# Reading a nanobody's grip on Host specificity protein A

## How the starting design sits

The target is Host specificity protein A, or possibly a single domain of it. The binder is a nanobody, a single antibody domain that makes most of its contacts through three loops, CDR1 to CDR3. Both chains are numbered sequentially, not by an antibody scheme.

Target sequence: MSKFFVEYTHRKSGDGFQSHTLYQAINYHYCKRDYAQALDVHKFIRDFDRFDYEIFDEHGNHAAYFSLTLSEDMHLGKVASYIALFVVPKYRGNKEIAKLIKWYSERFAKTFGAKYIAKVKHVSPLKRIETYKEVK

Starting nanobody: QVQLQESGGGLVQAGGSLRLSCAASGTIISLNDVGWYRQAPGKEREFVATILRGGDTFYADSVKGRFTISRDNAKNTVYLQMNSLKPEDTAVYYCAVEDTEKPMTIYWGQGTQVTVSS

This is the structural model for those sequences.
Amino acid sequence: MSKFFVEYTHRKSGDGFQSHTLYQAINYHYCKRDYAQALDVHKFIRDFDRFDYEIFDEHGNHAAYFSLTLSEDMHLGKVASYIALFVVPKYRGNKEIAKLIKWYSERFAKTFGAKYIAKVKHVSPLKRIETYKEVK
Amino acid sequence: QVQLQESGGGLVQAGGSLRLSCAASGTIISLNDVGWYRQAPGKEREFVATILRGGDTFYADSVKGRFTISRDNAKNTVYLQMNSLKPEDTAVYYCAVEDTEKPMTIYWGQGTQVTVSS
Repeated sequence: MSKFFVEYTHRKSGDGFQSHTLYQAINYHYCKRDYAQALDVHKFIRDFDRFDYEIFDEHGNHAAYFSLTLSEDMHLGKVASYIALFVVPKYRGNKEIAKLIKWYSERFAKTFGAKYIAKVKHVSPLKRIETYKEVK
Repeated sequence: QVQLQESGGGLVQAGGSLRLSCAASGTIISLNDVGWYRQAPGKEREFVATILRGGDTFYADSVKGRFTISRDNAKNTVYLQMNSLKPEDTAVYYCAVEDTEKPMTIYWGQGTQVTVSS
């Protein structure tokens, strides 16, 4: 079984990522064809007060990245929201990665009083489904 | 082998103050996130306060302005100063250290009872 480890950092609005780990993972996997798009994604995420999570394999390579923020929903109250969620293609479908993402996301929600975690599923370029999972 | 020992609980009148301590061995407090949680009878354990390894602090809404979390790195100890105590603060208070090197790992102390009488 591959062993993974998790780093996370609280970053205030305007604080950048650690340069070589998360920035390169975003550039490689989101916007590998277009450096300008990579910069825009980085700038977008940077503007949130957030917790940035990085999952690494046993060799120190990125396996996944996700960022969580709190938002207020008029109907649901505090909601934990993914600003970004990316699993490196090699690790897509990996059950241990999924378990880590779930555990740390629920830990974040419980610690900061969010009863729900918002997830977005992109069905097509013009349609997405937003669902909310209750955190027990 | 990580061990956490809470102390400083007891019986106090409403409006009073207590200072809880969490002394740690087998881990370095300043390199981890450390928090206080509480559990009243018949209720789930709830978040009270945390101090991150970078020094940022967070509080539950119910204790903001009344409780202060702090640490003394030389003593490897985290504190919770509790002021303006209310009967609703009655609970067992637990110190927790979230391991930054071992995934999904939280170490818990045994807890210290805080009872606030009206």

The structures and the outcomes below all come from computation; no experiment has checked any of them.

In the modelled complex, the nanobody covers a strand of the target (Phe5 to His10), neighboring Phe51, and a helix running through Leu100, Trp103 and Arg107. From CDR1, binder Asp33 hydrogen-bonds to target Tyr8. From CDR2, Leu52 packs against Phe51, Arg53 hydrogen-bonds to the backbone of Tyr8, Asp56 hydrogen-bonds to His10, and Phe58 nestles among His10, Phe51 and Phe112. From CDR3, Glu98 pairs with Arg107 and hydrogen-bonds to Tyr8, Met104 lies on Lys99, Leu100 and Trp103, and Ile106 touches Trp103 and Arg107. Framework residues help too: Tyr37 hydrogen-bonds to Arg107, Phe47 meets Thr111, and Asp61 pairs with Lys78.

## His10 and the helix beside it

Can p.Asp56Gly + p.Phe58Tyr be regarded as beneficial for predicted engagement of the target? No, the pair is predicted to be detrimental, and the starting design remains the running best. Asp56 holds His10 and Phe58 fills the greasy spot beside it, but the model settles on no reliable placement for the variant. Glycine has no side chain to offer His10, which may contribute; the two substitutions can't be separated.

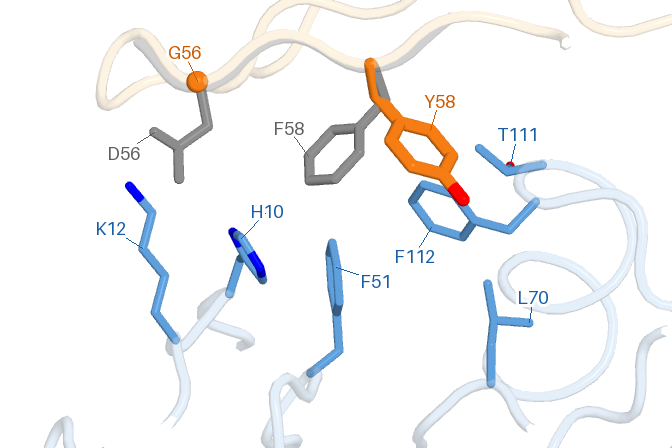
Close-up of p.Phe58Tyr and p.Asp56Gly laid onto the earlier pose, with old side chains gray, new ones orange, and target residues including His10, Phe51 and Phe112 blue. Throughout, dashed lines are the polar contacts of just the one model drawn; a bond that most other predictions lack is treated as absent in the text.

Is predicted binding impaired by p.Asp56Glu + p.Met104Gly? Yes, impaired, so the starting design stays in place. Glutamate keeps the negative charge facing His10, while glycine removes the side chain that lies on Lys99, Leu100 and Trp103. No dependable pose emerges, and this round alone can't say which substitution matters.

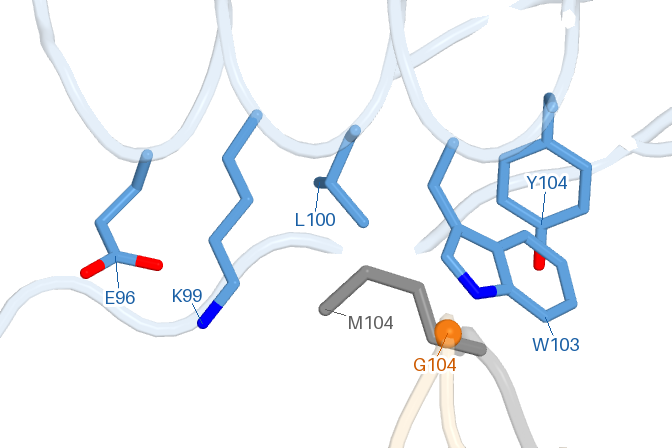
Close-up of p.Met104Gly near target residues Lys99, Leu100, Trp103 and Tyr104.

Does p.Met104Gly, now on its own, weaken predicted binding? Yes, it does, and the running best is unchanged. In the starting design, Met104 offers both a hydrophobic side chain and a backbone hydrogen bond to target Tyr104. Losing the side chain's packing is a likely cost in this setting, though the variant's own contacts can't be read with confidence.

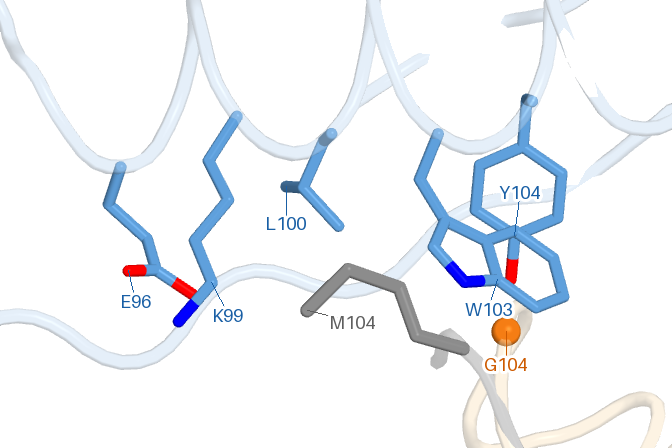
Close-up of p.Met104Gly laid onto the earlier pose, beside target residues Lys99, Leu100, Trp103 and Tyr104.

Does p.Asp56His + p.Phe58Leu make this design a weaker predicted binder of the target? Yes, weaker; the starting design is kept. Histidine gives up the negative charge near His10, and leucine is hydrophobic but not aromatic, so the setting of His10, Phe51 and Phe112 may be less well matched. The predicted pose is too uncertain to show what replaces the old contacts, or to divide the loss.

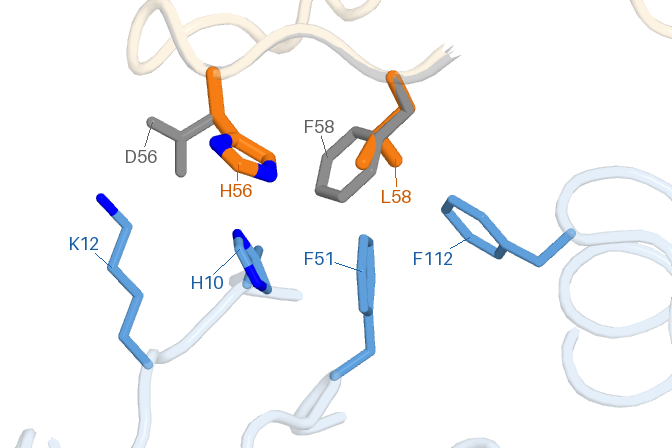
Close-up of p.Phe58Leu and p.Asp56His laid onto the earlier pose, near target residues His10, Phe51 and Phe112.

## From Phe51 to the tip of CDR3

Can p.Leu52Val + p.Pro103Leu be regarded as beneficial for predicted engagement? No, it is expected to be detrimental, and the running best stands. Leu52 packs against Phe51, and valine, being smaller, may fill that space less fully. Pro103 makes only glancing contact with the Phe4-to-Val6 stretch, Leu100 and Tyr104. With no trustworthy pose for the variant, neither substitution can be singled out.

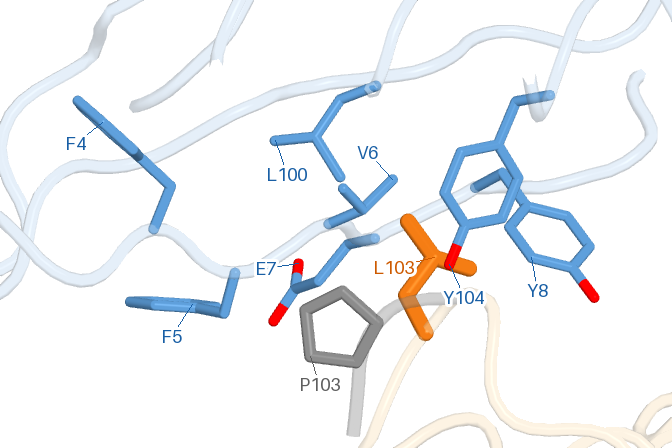
Close-up of p.Pro103Leu laid onto the earlier pose, near target residues Phe5, Val6, Leu100 and Tyr104.

Is predicted binding impaired by p.Asp56Glu + p.Glu101Leu? Not at all; it is enhanced, and this pair becomes the running best. Glu56 keeps the hydrogen bond to His10 and also packs against it, which the longer side chain may allow. Residue 101 has no steady contact with the target before or after, so its share, if any, isn't visible in the interface.

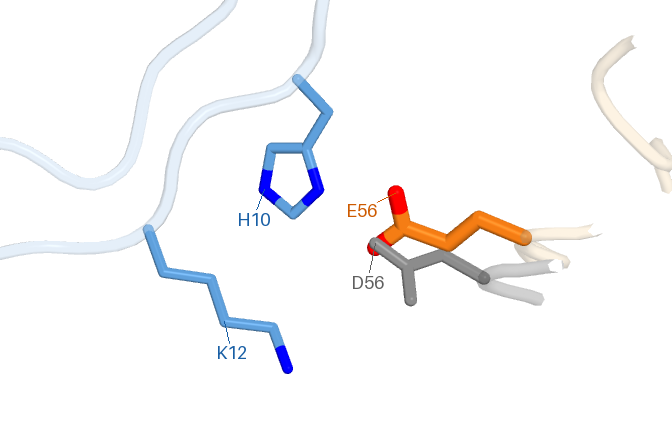
Close-up of p.Asp56Glu near target residues His10 and Lys12.

## Around Arg107

Does p.Glu98Asp + p.Ile106Arg weaken predicted binding? No, it strengthens it by a large margin, and both substitutions are carried forward. Asp98 keeps the salt bridge with Arg107 and gains packing on Trp103, but gives up the hydrogen bond to Tyr8. Arg106 only grazes Trp103 and Arg107, where isoleucine packed firmly.

Much of the change lies elsewhere. Binder Asp33 now forms its own salt bridge with Arg107, and Arg53 hydrogen-bonds to and packs on Tyr8, while Tyr37 loses its bond to Arg107 and Met104 its backbone bond to Tyr104. Two acidic partners for one arginine may help, but the gain belongs to the pair.

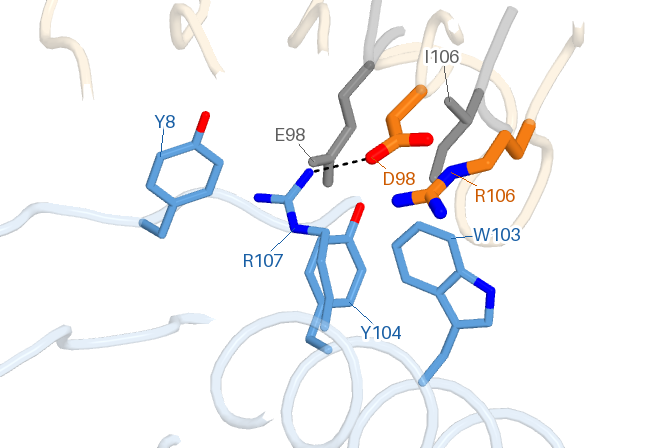
Close-up of p.Glu98Asp and p.Ile106Arg near target residues Tyr8, Trp103, Tyr104 and Arg107.

## The CDR2 face

Does p.Phe58Trp make this design a weaker predicted binder of the target? Yes, much weaker, and the running best is retained. Phe58 still sits among His10, Phe51 and Phe112. Tryptophan is also aromatic but considerably larger, so it may not fit the same space; the model gives no firm pose to confirm that.

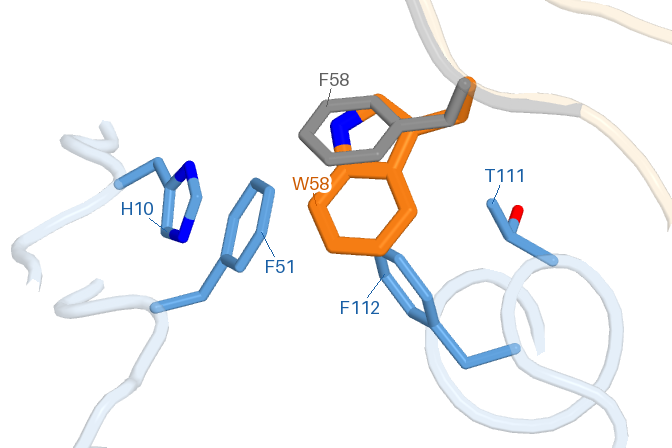
Close-up of p.Phe58Trp laid onto the earlier pose, near target residues His10, Phe51, Thr111 and Phe112.

Can p.Leu52Arg be regarded as beneficial for predicted engagement of the target? No, it is strongly detrimental by prediction, and leucine stays. In the running best, Leu52 packs on both Tyr8 and Phe51. Arginine puts a charge where a hydrophobic side chain sat against aromatic rings, a plausible reason for the loss, although the new contacts can't be resolved.

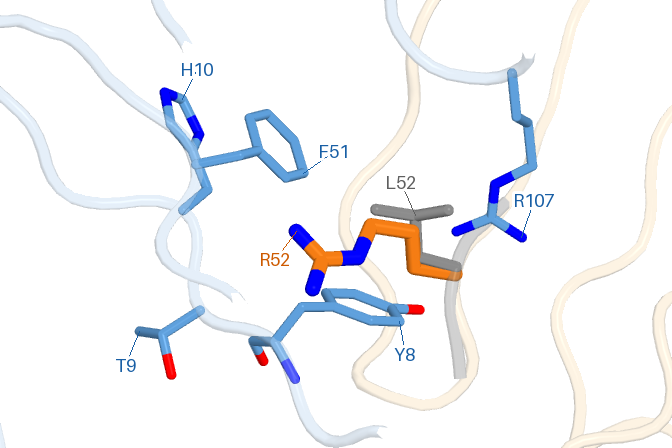
Close-up of p.Leu52Arg laid onto the earlier pose, near target residues Tyr8, His10, Phe51 and Arg107.

## The CDR3 loop

Is predicted binding impaired by p.Asp98Gly? Yes, severely, so Asp98 is kept. This residue pairs with Arg107 and packs on Trp103. Glycine has neither a charge nor a side chain with which to do either, and the model finds no convincing arrangement for the variant.

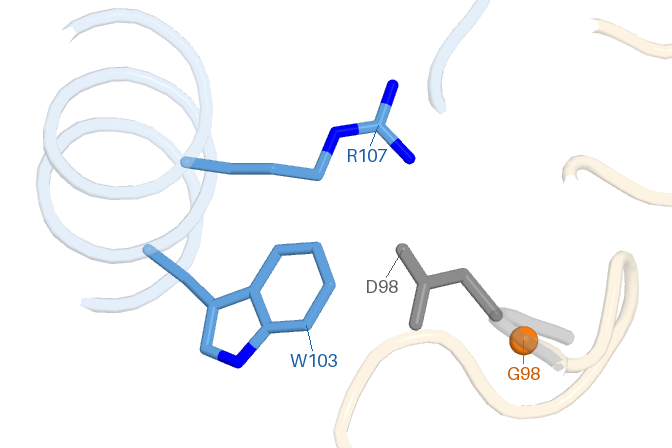
Close-up of p.Asp98Gly laid onto the earlier pose, near target residues Trp103 and Arg107.

Does p.Met104Gly weaken predicted binding when made in the current running best? No, it strengthens it, and the glycine version takes over as the running best. The packing on Lys99, Leu100 and Trp103 disappears, but Gly104 makes a backbone hydrogen bond to Trp103. Nearby, the Arg53 side chain reaches the backbone of Val6, and Pro103 packs on Phe5.

The same substitution is unfavorable in the starting design, so its predicted value depends on its surroundings. Perhaps the smaller residue lets the loop settle differently here; the contacts alone don't prove it.

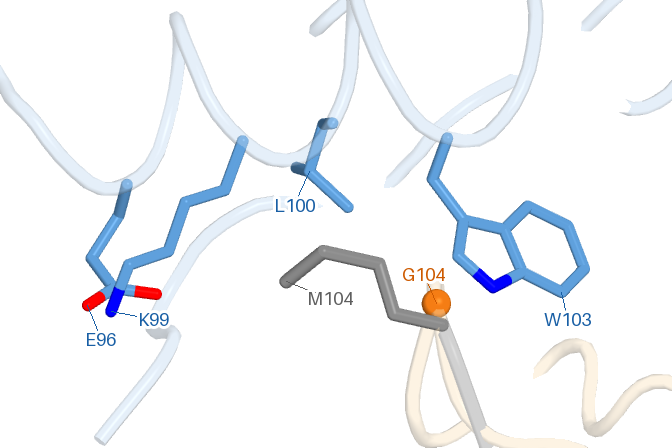
Close-up of p.Met104Gly near target residues Lys99, Leu100 and Trp103.

## The edge of CDR2, and CDR1

Does p.Tyr59Glu make this design a weaker predicted binder of the target? No, predicted binding is essentially unchanged, and the tyrosine version remains the running best. Tyr59 merely brushes Thr111, and Glu59 has no steady contact at all. With so little at stake, even a change from aromatic to charged has little to disturb.

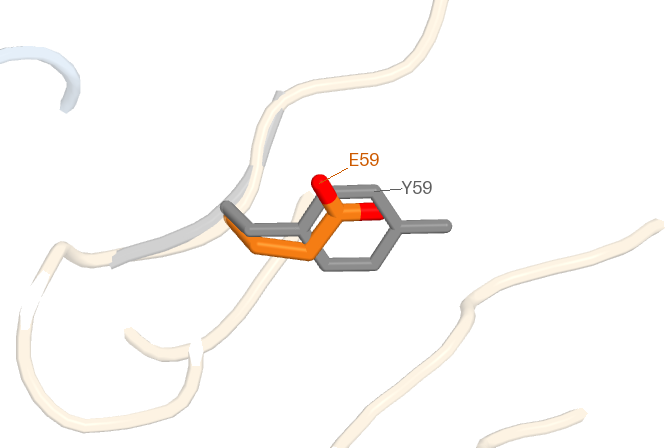
Close-up of p.Tyr59Glu, where no target residue is close enough to be drawn.

Can p.Leu31Ile + p.Leu52Asp be regarded as beneficial for predicted engagement? No, the pair is predicted to be highly detrimental and isn't carried forward. Leu31 has no steady target contact, whereas Leu52 packs on Tyr8 and Phe51. A charged aspartate suits that hydrophobic contact poorly, which makes it the likelier source of trouble, but the pair is never split and its pose is unreliable.

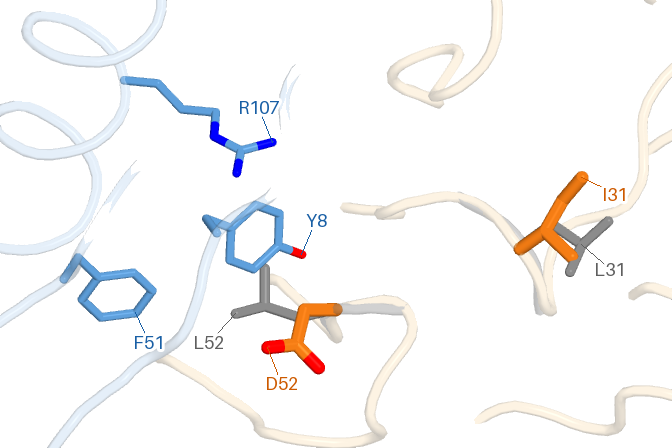
Close-up of p.Leu52Asp and p.Leu31Ile laid onto the earlier pose, near target residues Tyr8, Phe51 and Arg107.

Is predicted binding impaired by p.Asp33Pro + p.Arg53Tyr? Yes, heavily, and the running best holds. Asp33 pairs with Arg107 and hydrogen-bonds to Tyr8; Arg53 pairs with Glu7, hydrogen-bonds to the backbone of Val6 and packs on Tyr8. Neither proline nor tyrosine carries a charge to replace those salt bridges, a probable part of the loss. How much each substitution contributes remains open.

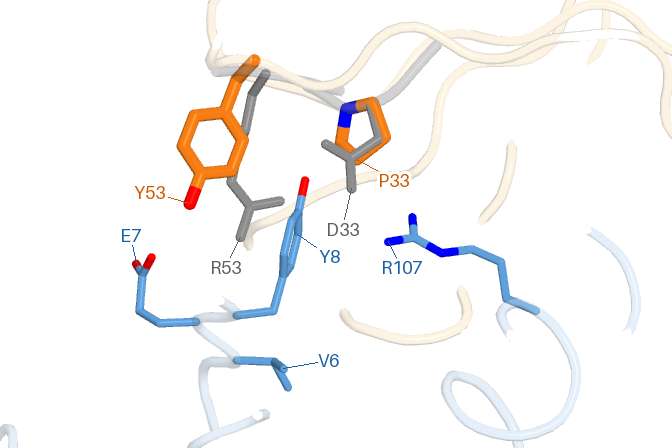
Close-up of p.Arg53Tyr and p.Asp33Pro laid onto the earlier pose, near target residues Val6, Glu7, Tyr8 and Arg107.

## Back to the CDR3 loop

Does p.Lys102Arg + p.Gly104Met weaken predicted binding? Yes, by a wide margin, so Gly104 and Lys102 both stay. Lys102 has no steady target contact, and arginine keeps its positive charge. Gly104 supplies the backbone bond to Trp103, and restoring the bulkier methionine may disturb that arrangement. The pose is uncertain, and the pair leaves the cause unassigned.

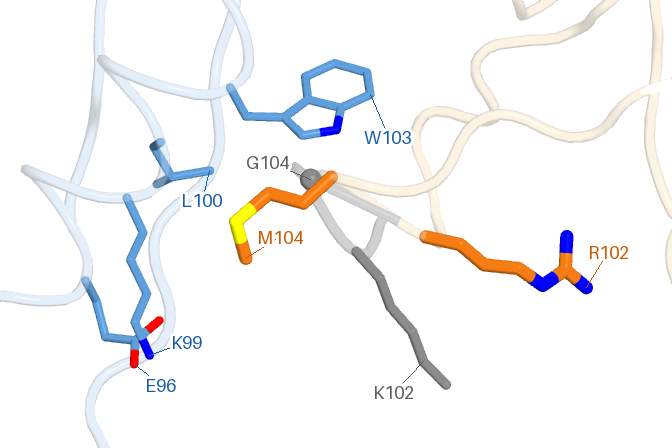
Close-up of p.Gly104Met and p.Lys102Arg near target residues Lys99, Leu100 and Trp103.

## The overall best and what this target wants

The overall best is the version with Gly104 from the second p.Met104Gly round. It differs from the starting design by p.Asp56Glu, p.Glu98Asp, p.Glu101Leu, p.Met104Gly and p.Ile106Arg, and its predicted advantage is large.

Final nanobody: QVQLQESGGGLVQAGGSLRLSCAASGTIISLNDVGWYRQAPGKEREFVATILRGGETFYADSVKGRFTISRDNAKNTVYLQMNSLKPEDTAVYYCAVDDTLKPGTRYWGQGTQVTVSS

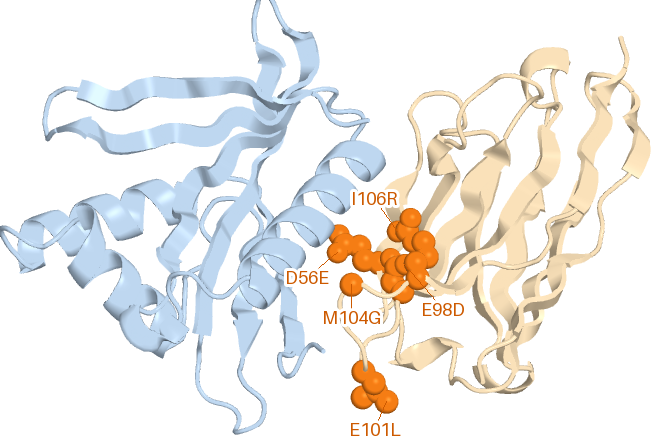
The whole final complex, with the target pale blue, the binder pale orange, and side chains that differ from the start shown as orange spheres.

The predictions favor acidic side chains facing Arg107. Position 98 needs one: glycine there is strongly unfavorable, while aspartate belongs to a very successful pair. Asp33 also pairs with Arg107, though it is tested only alongside a change at Arg53. That arginine appears useful for reaching Val6, Glu7 and Tyr8, with the same caveat.

Near Phe51, the predictions favor hydrophobic side chains of the right size. Phenylalanine at 58 outranks every variant containing tyrosine, leucine or tryptophan, though only tryptophan is tested alone. Leucine at 52 is preferred over arginine, and the paired rounds with valine or aspartate agree. Charge is best avoided here.

Opposite His10, glutamate at 56 keeps the hydrogen bond and adds packing, but its benefit arrives together with a change at 101. The pairs that place glycine or histidine at 56 do worse, with position 58 changing too.

At 104, context decides: methionine suits the starting loop, glycine the later one. Arginine at 106 is favored only as part of a pair, so its own value is unsettled. Position 59, at the rim, tolerates change and offers little leverage. Phe47 against Thr111 and Asp61 with Lys78 persist in the final model, but no substitution tests them.